Substitutions in a minibinder against a STAS/SEC14 domain protein

The surface covered by this binder was a largely hydrophobic patch, formed by two helical stretches and nearby loops, with charged side chains along one edge. It belonged to a STAS/SEC14 domain-containing protein from an Acidobacteriota bacterium. Every structure and binding outcome here came from computation, not experiment.

Target sequence: MLKIFSTLESSESIAESDYDLRMPVTYVIDTEEKLIRTKCIGNVTLNEVIAHFRTLEGDPVCPDSLDVFLDLSETTSLPLSGQISAVTVEFSRIKKKVRFNTCAVVATRDALFGMLRMFSVVAGPYFTAIRVFRGASEAEEWLASQKSLAK

Starting binder: MSEEERRRNRRRFPEKDVRKVAKFFRDLVKNGGGLSKEEIKELIRIMLEFVSDENKEFRKFLRELLEELD

The two are predicted to dock like this:
Amino acid sequence: MLKIFSTLESSESIAESDYDLRMPVTYVIDTEEKLIRTKCIGNVTLNEVIAHFRTLEGDPVCPDSLDVFLDLSETTSLPLSGQISAVTVEFSRIKKKVRFNTCAVVATRDALFGMLRMFSVVAGPYFTAIRVFRGASEAEEWLASQKSLAK
Amino acid sequence: MSEEERRRNRRRFPEKDVRKVAKFFRDLVKNGGGLSKEEIKELIRIMLEFVSDENKEFRKFLRELLEELD
Repeated sequence: MLKIFSTLESSESIAESDYDLRMPVTYVIDTEEKLIRTKCIGNVTLNEVIAHFRTLEGDPVCPDSLDVFLDLSETTSLPLSGQISAVTVEFSRIKKKVRFNTCAVVATRDALFGMLRMFSVVAGPYFTAIRVFRGASEAEEWLASQKSLAK
Repeated sequence: MSEEERRRNRRRFPEKDVRKVAKFFRDLVKNGGGLSKEEIKELIRIMLEFVSDENKEFRKFLRELLEELD
């Protein structure tokens, strides 16, 4: 039982969320653009974050480098202090298989935005550039601009 | 960034979020989170630059944490 989904009708469904239509953390990889789009919905636990990294690490379509679009606009949880060291371990682990370049994070709620700005300082060594935005449009524009500069 | 610009950018946190963020920092200070003392102080200062003066007790809590780390 490593995943927790949103609060609605969820107690016995925690175990079933691994099979269900609604996963708290999902992603799609655009292999042509070398871009992963990760979306988090509802309450996201540390175990779900770790599982995301492990799933990505084993994904045969994952290229050797990725830009990241991380959409937390529908996330209801806030990070815990234990997540800093755990996510750092996961970055160090996955770096052997995929290099992350530009990371845009979308966080609409003020508290989440503020905490992710702090998290971006800690995560900075693992990206060529990381920035937090309140809206998806700004994040998309920034990602596009960083691709142009990287040439 | 000017002092006035920083104040304009500050946001008021709802009390439920204040409780969660305060717990984050209290746990971080106690457990280190794999960070140095100075790195933890930097994170607290970043939060103080973001949180509105309307969250008076939360800002006081954060300042007290900085003093504890000195």

Each round tested one substitution on the baseline, meaning the best design so far. The binder had 70 residues, so residues named below with higher numbers are the target's, and the rest are the binder's.

Round 1. F13->V changed a binder loop residue that lay against the target's D110 and A111. The predicted effect was negative. Valine only grazed A111, probably because it was too short to cover the surface the ring had reached.

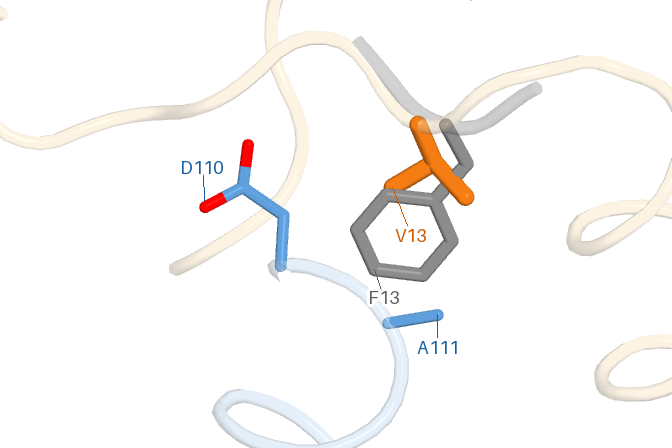
F13->V beside target D110 and A111, with the old side chain gray, the new one orange and target residues blue, as in all the close-ups. Throughout, dashed lines are the polar contacts of just the one model drawn; the discussion ignores those that don't recur across predictions.

Round 2. F24->H replaced a helix 2 ring nestled among the target's P79, L80, S81, I84, M115 and M118. The variant was a far poorer predicted binder. It could not be placed reliably, which suggested that a smaller, polar ring suited this greasy pocket badly.

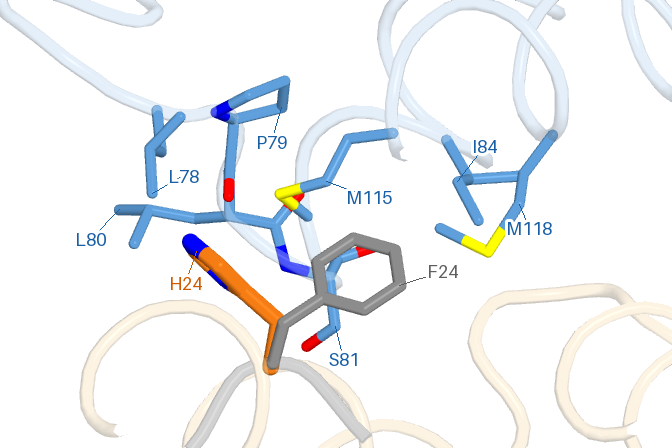
F24->H laid onto the earlier design's pose, with target L80, I84, M115 and M118.

Round 3. F25->L altered the next helix 2 residue, which touched target M118. The predicted effect was strongly negative. Leucine still reached M118, and although D17 lost L78, other contacts appeared, so the interface did not explain the drop. The ring may have supported the binder's own fold.

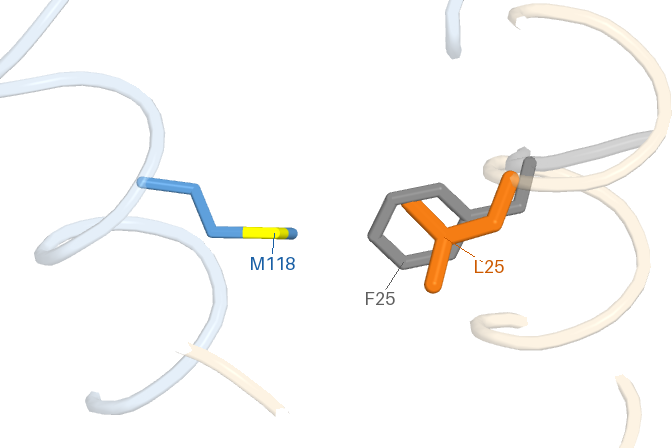
F25->L next to target M118.

Round 4. G33->W put tryptophan at a loop position that only brushed target I84 and S85. This gave a much poorer predicted binder, with no dependable bound arrangement. The loop may have lacked room for the ring, or needed the backbone angles that glycine allows.

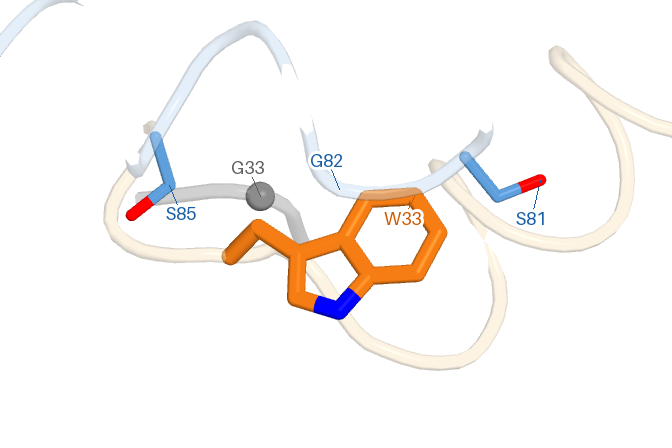
G33->W with target S81, G82 and S85.

Round 5. F24->L returned to the ring lodged between the target's P79 to I84 stretch and its M115 and M118. The predicted effect was large and negative, and the binder's position became uncertain. Hydrophobicity alone was apparently insufficient without phenylalanine's size and flat shape.

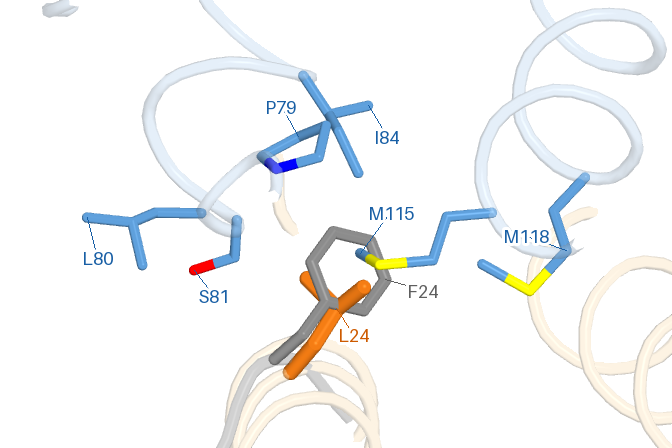
F24->L among target P79, L80, I84, M115 and M118.

Round 6. D27->L removed a helix 2 carboxylate that scarcely reached target S81. The result was a far poorer predicted binder. No trustworthy complex emerged to show why, though a position at the interface rim may have preferred a side chain comfortable in water.

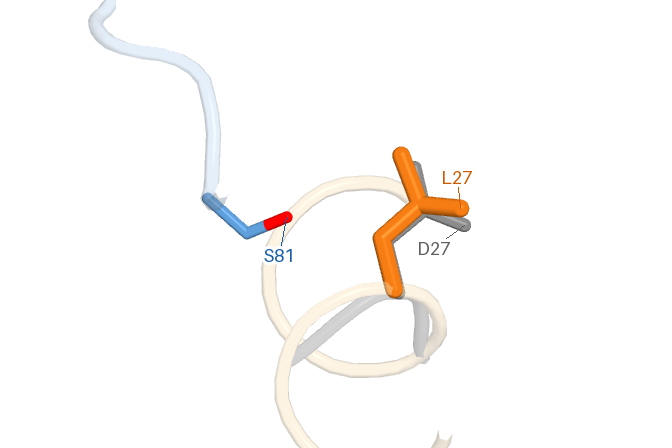
D27->L overlaid on the earlier design's pose, near target S81.

Round 7. L43->M changed a helix 3 residue resting on target M118 and V122. The predicted effect was positive, and this design became the baseline. Methionine kept M118 and traded V122 for F119, perhaps because its flexible chain reached further into the patch. Elsewhere, the G33 backbone gained a hydrogen bond to S85, while D17 lost L78 and L28 lost I84.

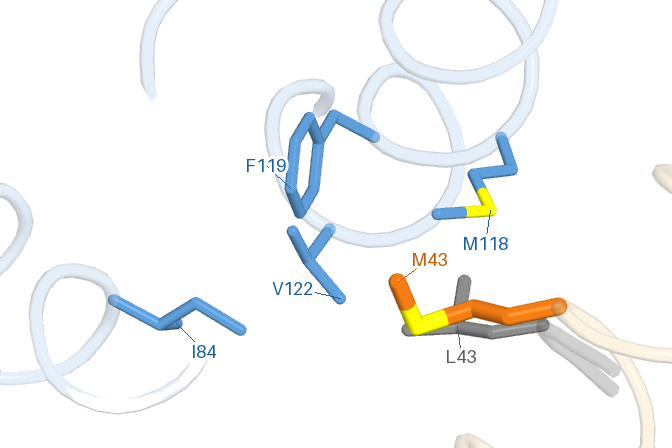
L43->M with target I84, M118, F119 and V122.

Round 8. D27->E lengthened the acidic side chain that skimmed target S81. It made a poorer predicted binder. Glutamate formed a hydrogen bond to S81, so the contacts did not account for the loss. An exposed hydrogen bond competes with water and may not have repaid the cost of ordering a longer chain.

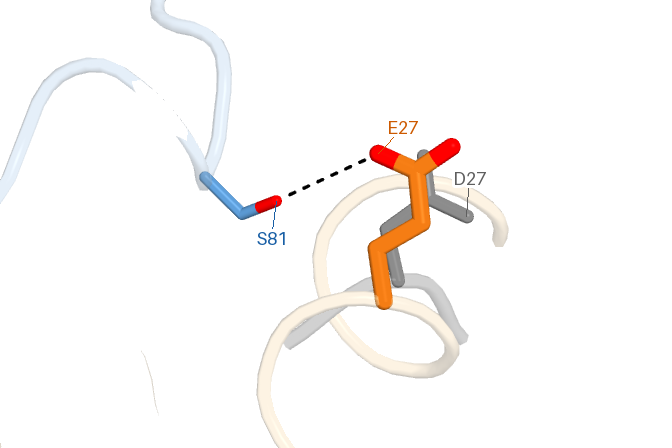
D27->E beside target S81.

Round 9. F13->R placed a positive charge where the loop's ring met target D110 and A111. The predicted effect was strongly negative, and no credible placement remained. Any attraction to D110 was perhaps outweighed by lost ring packing and the nearby charge of R109.

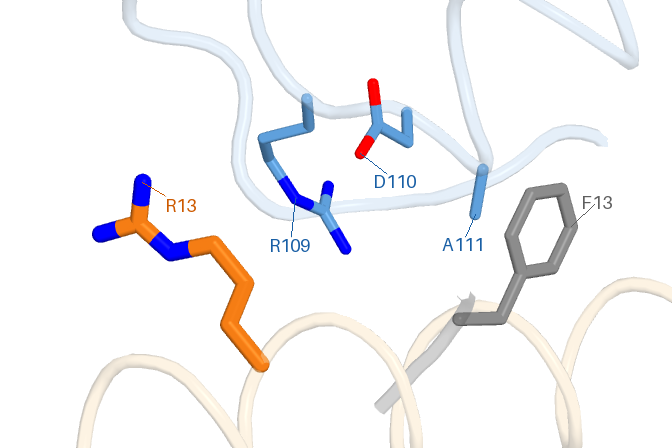
F13->R laid onto the earlier design's pose, with target R109, D110 and A111.

Round 10. F13->N swapped the same ring on D110 and A111 for a small, neutral amide. This was a much poorer predicted binder, and its bound geometry was unresolved. Asparagine presumably lacked the broad nonpolar face this spot favored.

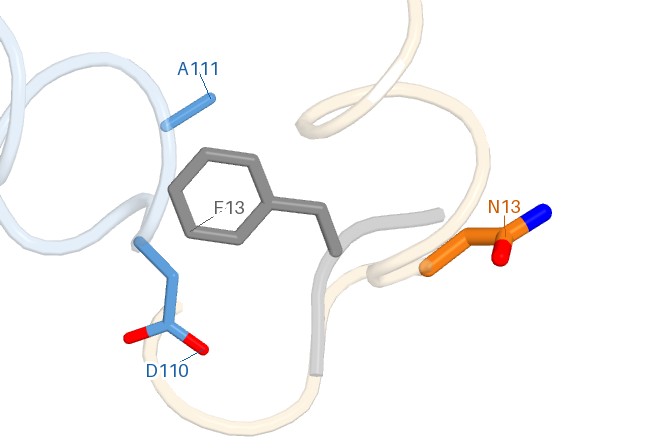
F13->N overlaid on the earlier design's pose, with target D110 and A111.

Round 11. F50->N replaced a helix 3 ring that contacted target D110, F113 and G114. The variant was a better predicted binder and was carried forward with M43. Asparagine touched only G114, while binder R11 gained packing against R134. Fewer contacts at position 50 did not explain a gain, but a small polar residue may have fitted this charged edge more comfortably.

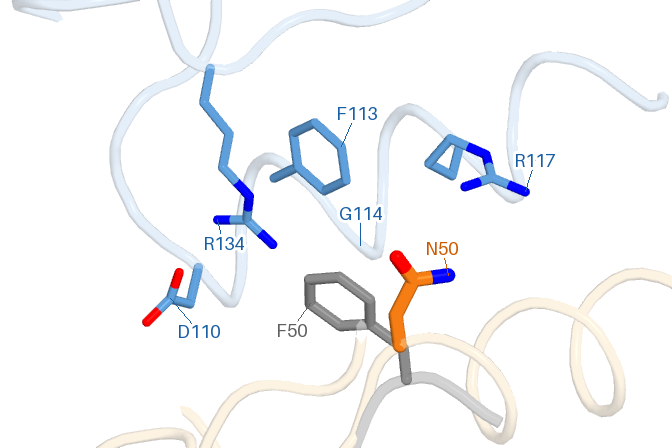
F50->N with target D110, F113, G114, R117 and R134.

Round 12. L28->Q introduced an amide at a helix 2 position that leaned on target S81. The predicted effect was heavily negative, leaving no reliable model of the complex. That modest contact hardly explained the loss, so leucine may also have helped hold the binder's helices together.

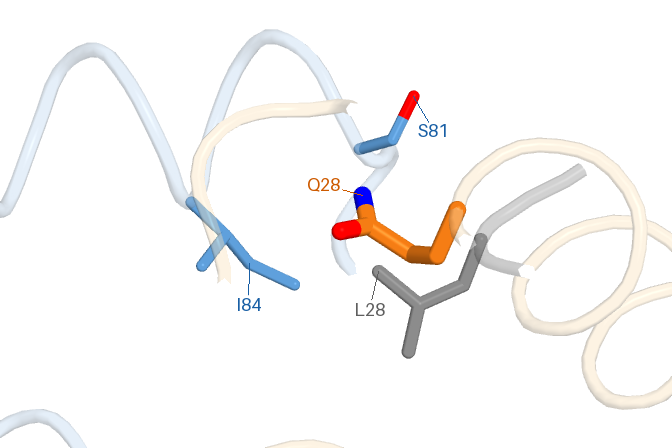
L28->Q near target S81 and I84.

Round 13. F13->T put a short, branched alcohol in place of the ring covering D110 and A111. A far poorer predicted binder resulted, with no well-defined position on the target. Taken with valine, arginine and asparagine, this pointed to a need for phenylalanine's broad packing surface.

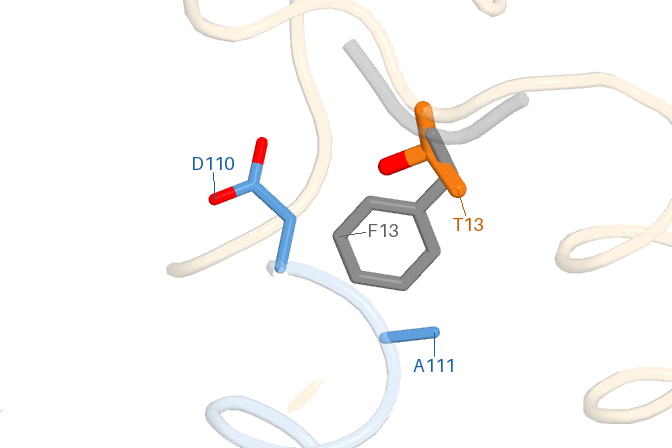
F13->T beside target D110 and A111.

Round 14. F24->M tried a flexible hydrophobic chain in the pocket, where the ring by now touched target F119 as well as its original partners. The predicted effect was sharply negative, and the binding geometry was doubtful. Methionine probably could not fill the space as a rigid ring did.

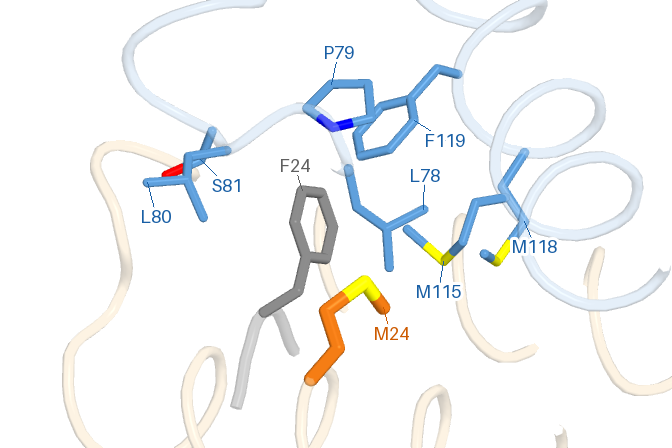
F24->M among target P79, L80, M115, M118 and F119.

Round 15. F24->R exchanged that ring, surrounded by target residues including L80, I84 and M115, for a long cation. The design was a much poorer predicted binder and could not be positioned with confidence. Burying a charge among nonpolar side chains was a likely penalty.

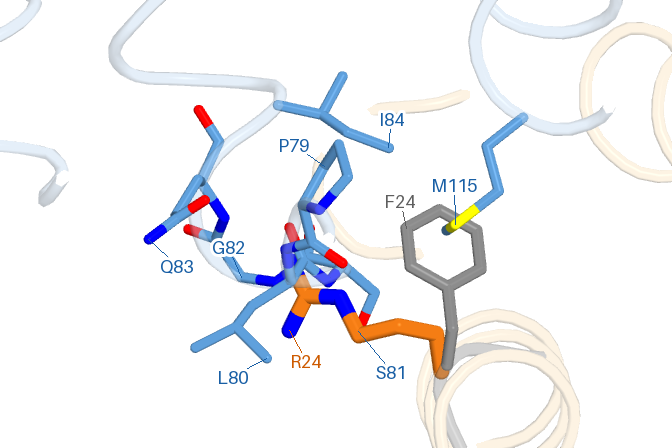
F24->R laid onto the earlier design's pose, with target P79, L80, S81, I84 and M115.

Round 16. K20->H changed a helix 2 lysine that lay along target L78. The predicted effect was positive, so H20 joined M43 and N50 in the baseline. Histidine kept that packing, reached M115 and hydrogen bonded to the backbone of L78 and P79, while N50 picked up F113. The compact ring probably helped by pairing with the target loop's backbone while covering its nonpolar neighbors.

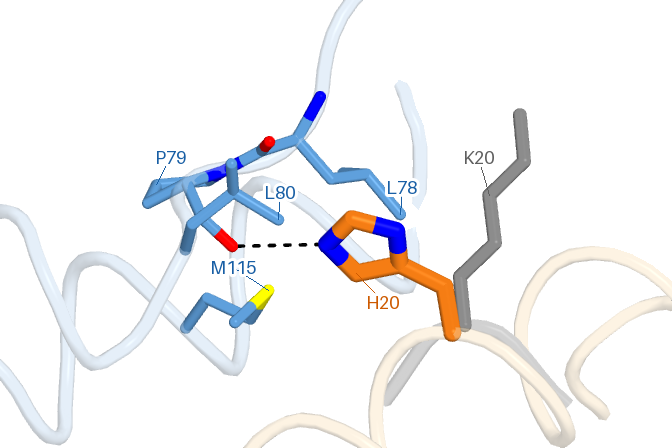
K20->H with target L78, P79, L80 and M115.

Round 17. I46->Y enlarged a helix 3 residue sitting against target R117 and M118. The variant was a poorer predicted binder. Tyrosine kept both and added V121, but binder E39 lost its own contact with V121. The bulkier ring may have disturbed how the helix sat.

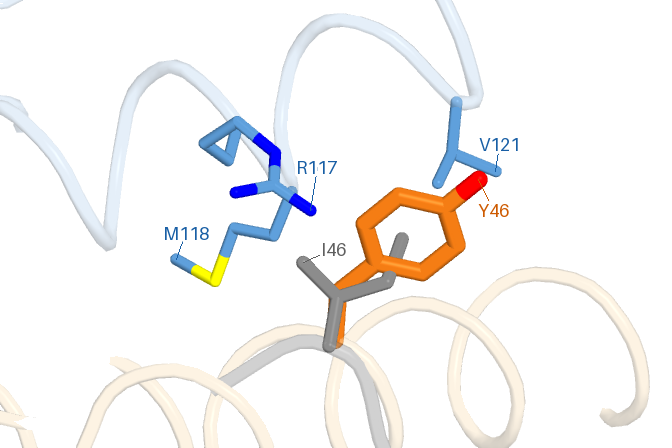
I46->Y beside target R117, M118 and V121.

Round 18. M43->L restored the original leucine where methionine now touched target M118, F119 and V121. The predicted effect was roughly neutral, and M43 stayed. Leucine met M118 and V122, L28 regained I84, and I46 reached V121, while L35 lost V122 and both E39 and E42 lost V121. These shifts may have balanced out, suggesting that methionine's earlier advantage depended on the surrounding sequence.

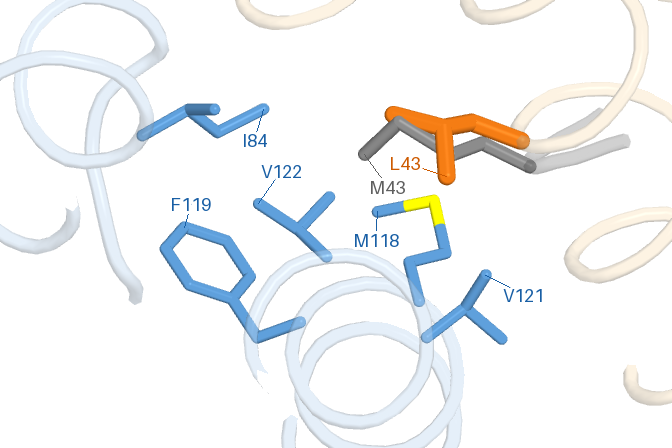
M43->L with target I84, M118, F119, V121 and V122.

Round 19. F24->I put a branched aliphatic residue where the ring bridged the target's P79 to I84 stretch and M115, M118 and F119. The predicted effect was strongly negative. Isoleucine retained only L80, S81 and M115. The G33 backbone gained a hydrogen bond to S85, but D17 lost its salt bridge to R109 and L35 lost I84. An underfilled pocket probably let the binder shift.

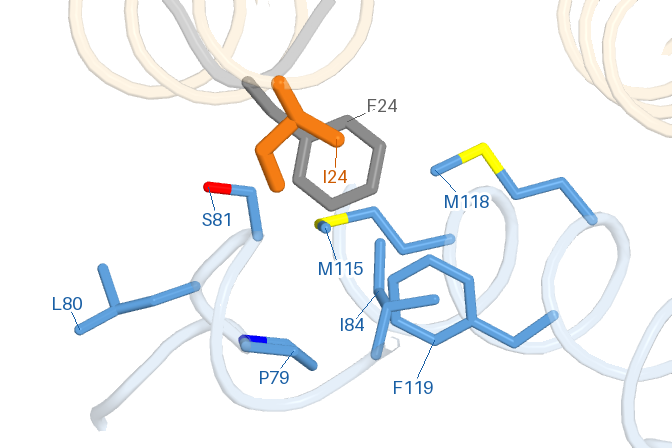
F24->I among target P79, L80, S81, I84, M115, M118 and F119.

The best design came from round 16 and combined L43->M, F50->N and K20->H. It was a far better predicted binder than the start, with a confidently modelled interface.

Final binder: MSEEERRRNRRRFPEKDVRHVAKFFRDLVKNGGGLSKEEIKEMIRIMLENVSDENKEFRKFLRELLEELD

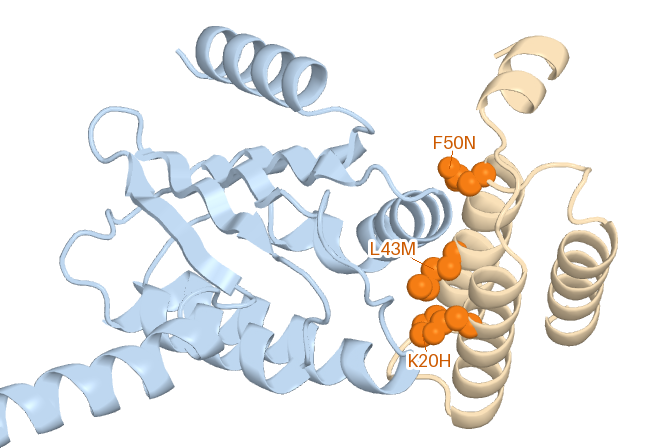
The whole final complex, with the target pale blue, the binder pale orange and side chains that differ from the start as orange spheres.

The predictions favored a binder anchored by phenylalanine at position 24, in the pocket lined by target L80, I84, M115, M118 and F119. Histidine, leucine, methionine, arginine and isoleucine all fell far short there. They also favored F13 against D110 and A111, and histidine at 20 to meet the backbone of L78 and P79. On helix 3, the preferred residues were methionine or leucine at 43, isoleucine over tyrosine at 46, and asparagine over phenylalanine at 50. Binder V21 and M47 covered M115, and salt bridges linked R11 to D110, D17 to R109 and E49 to R117, although those positions were never varied.

Besides replacing F13 or F24, the predictions argued against shrinking F25, making L28 polar, adding bulk at G33, or exchanging D27 for leucine or glutamate. Those last four positions touched the target only lightly, yet predicted binding was better with their original residues.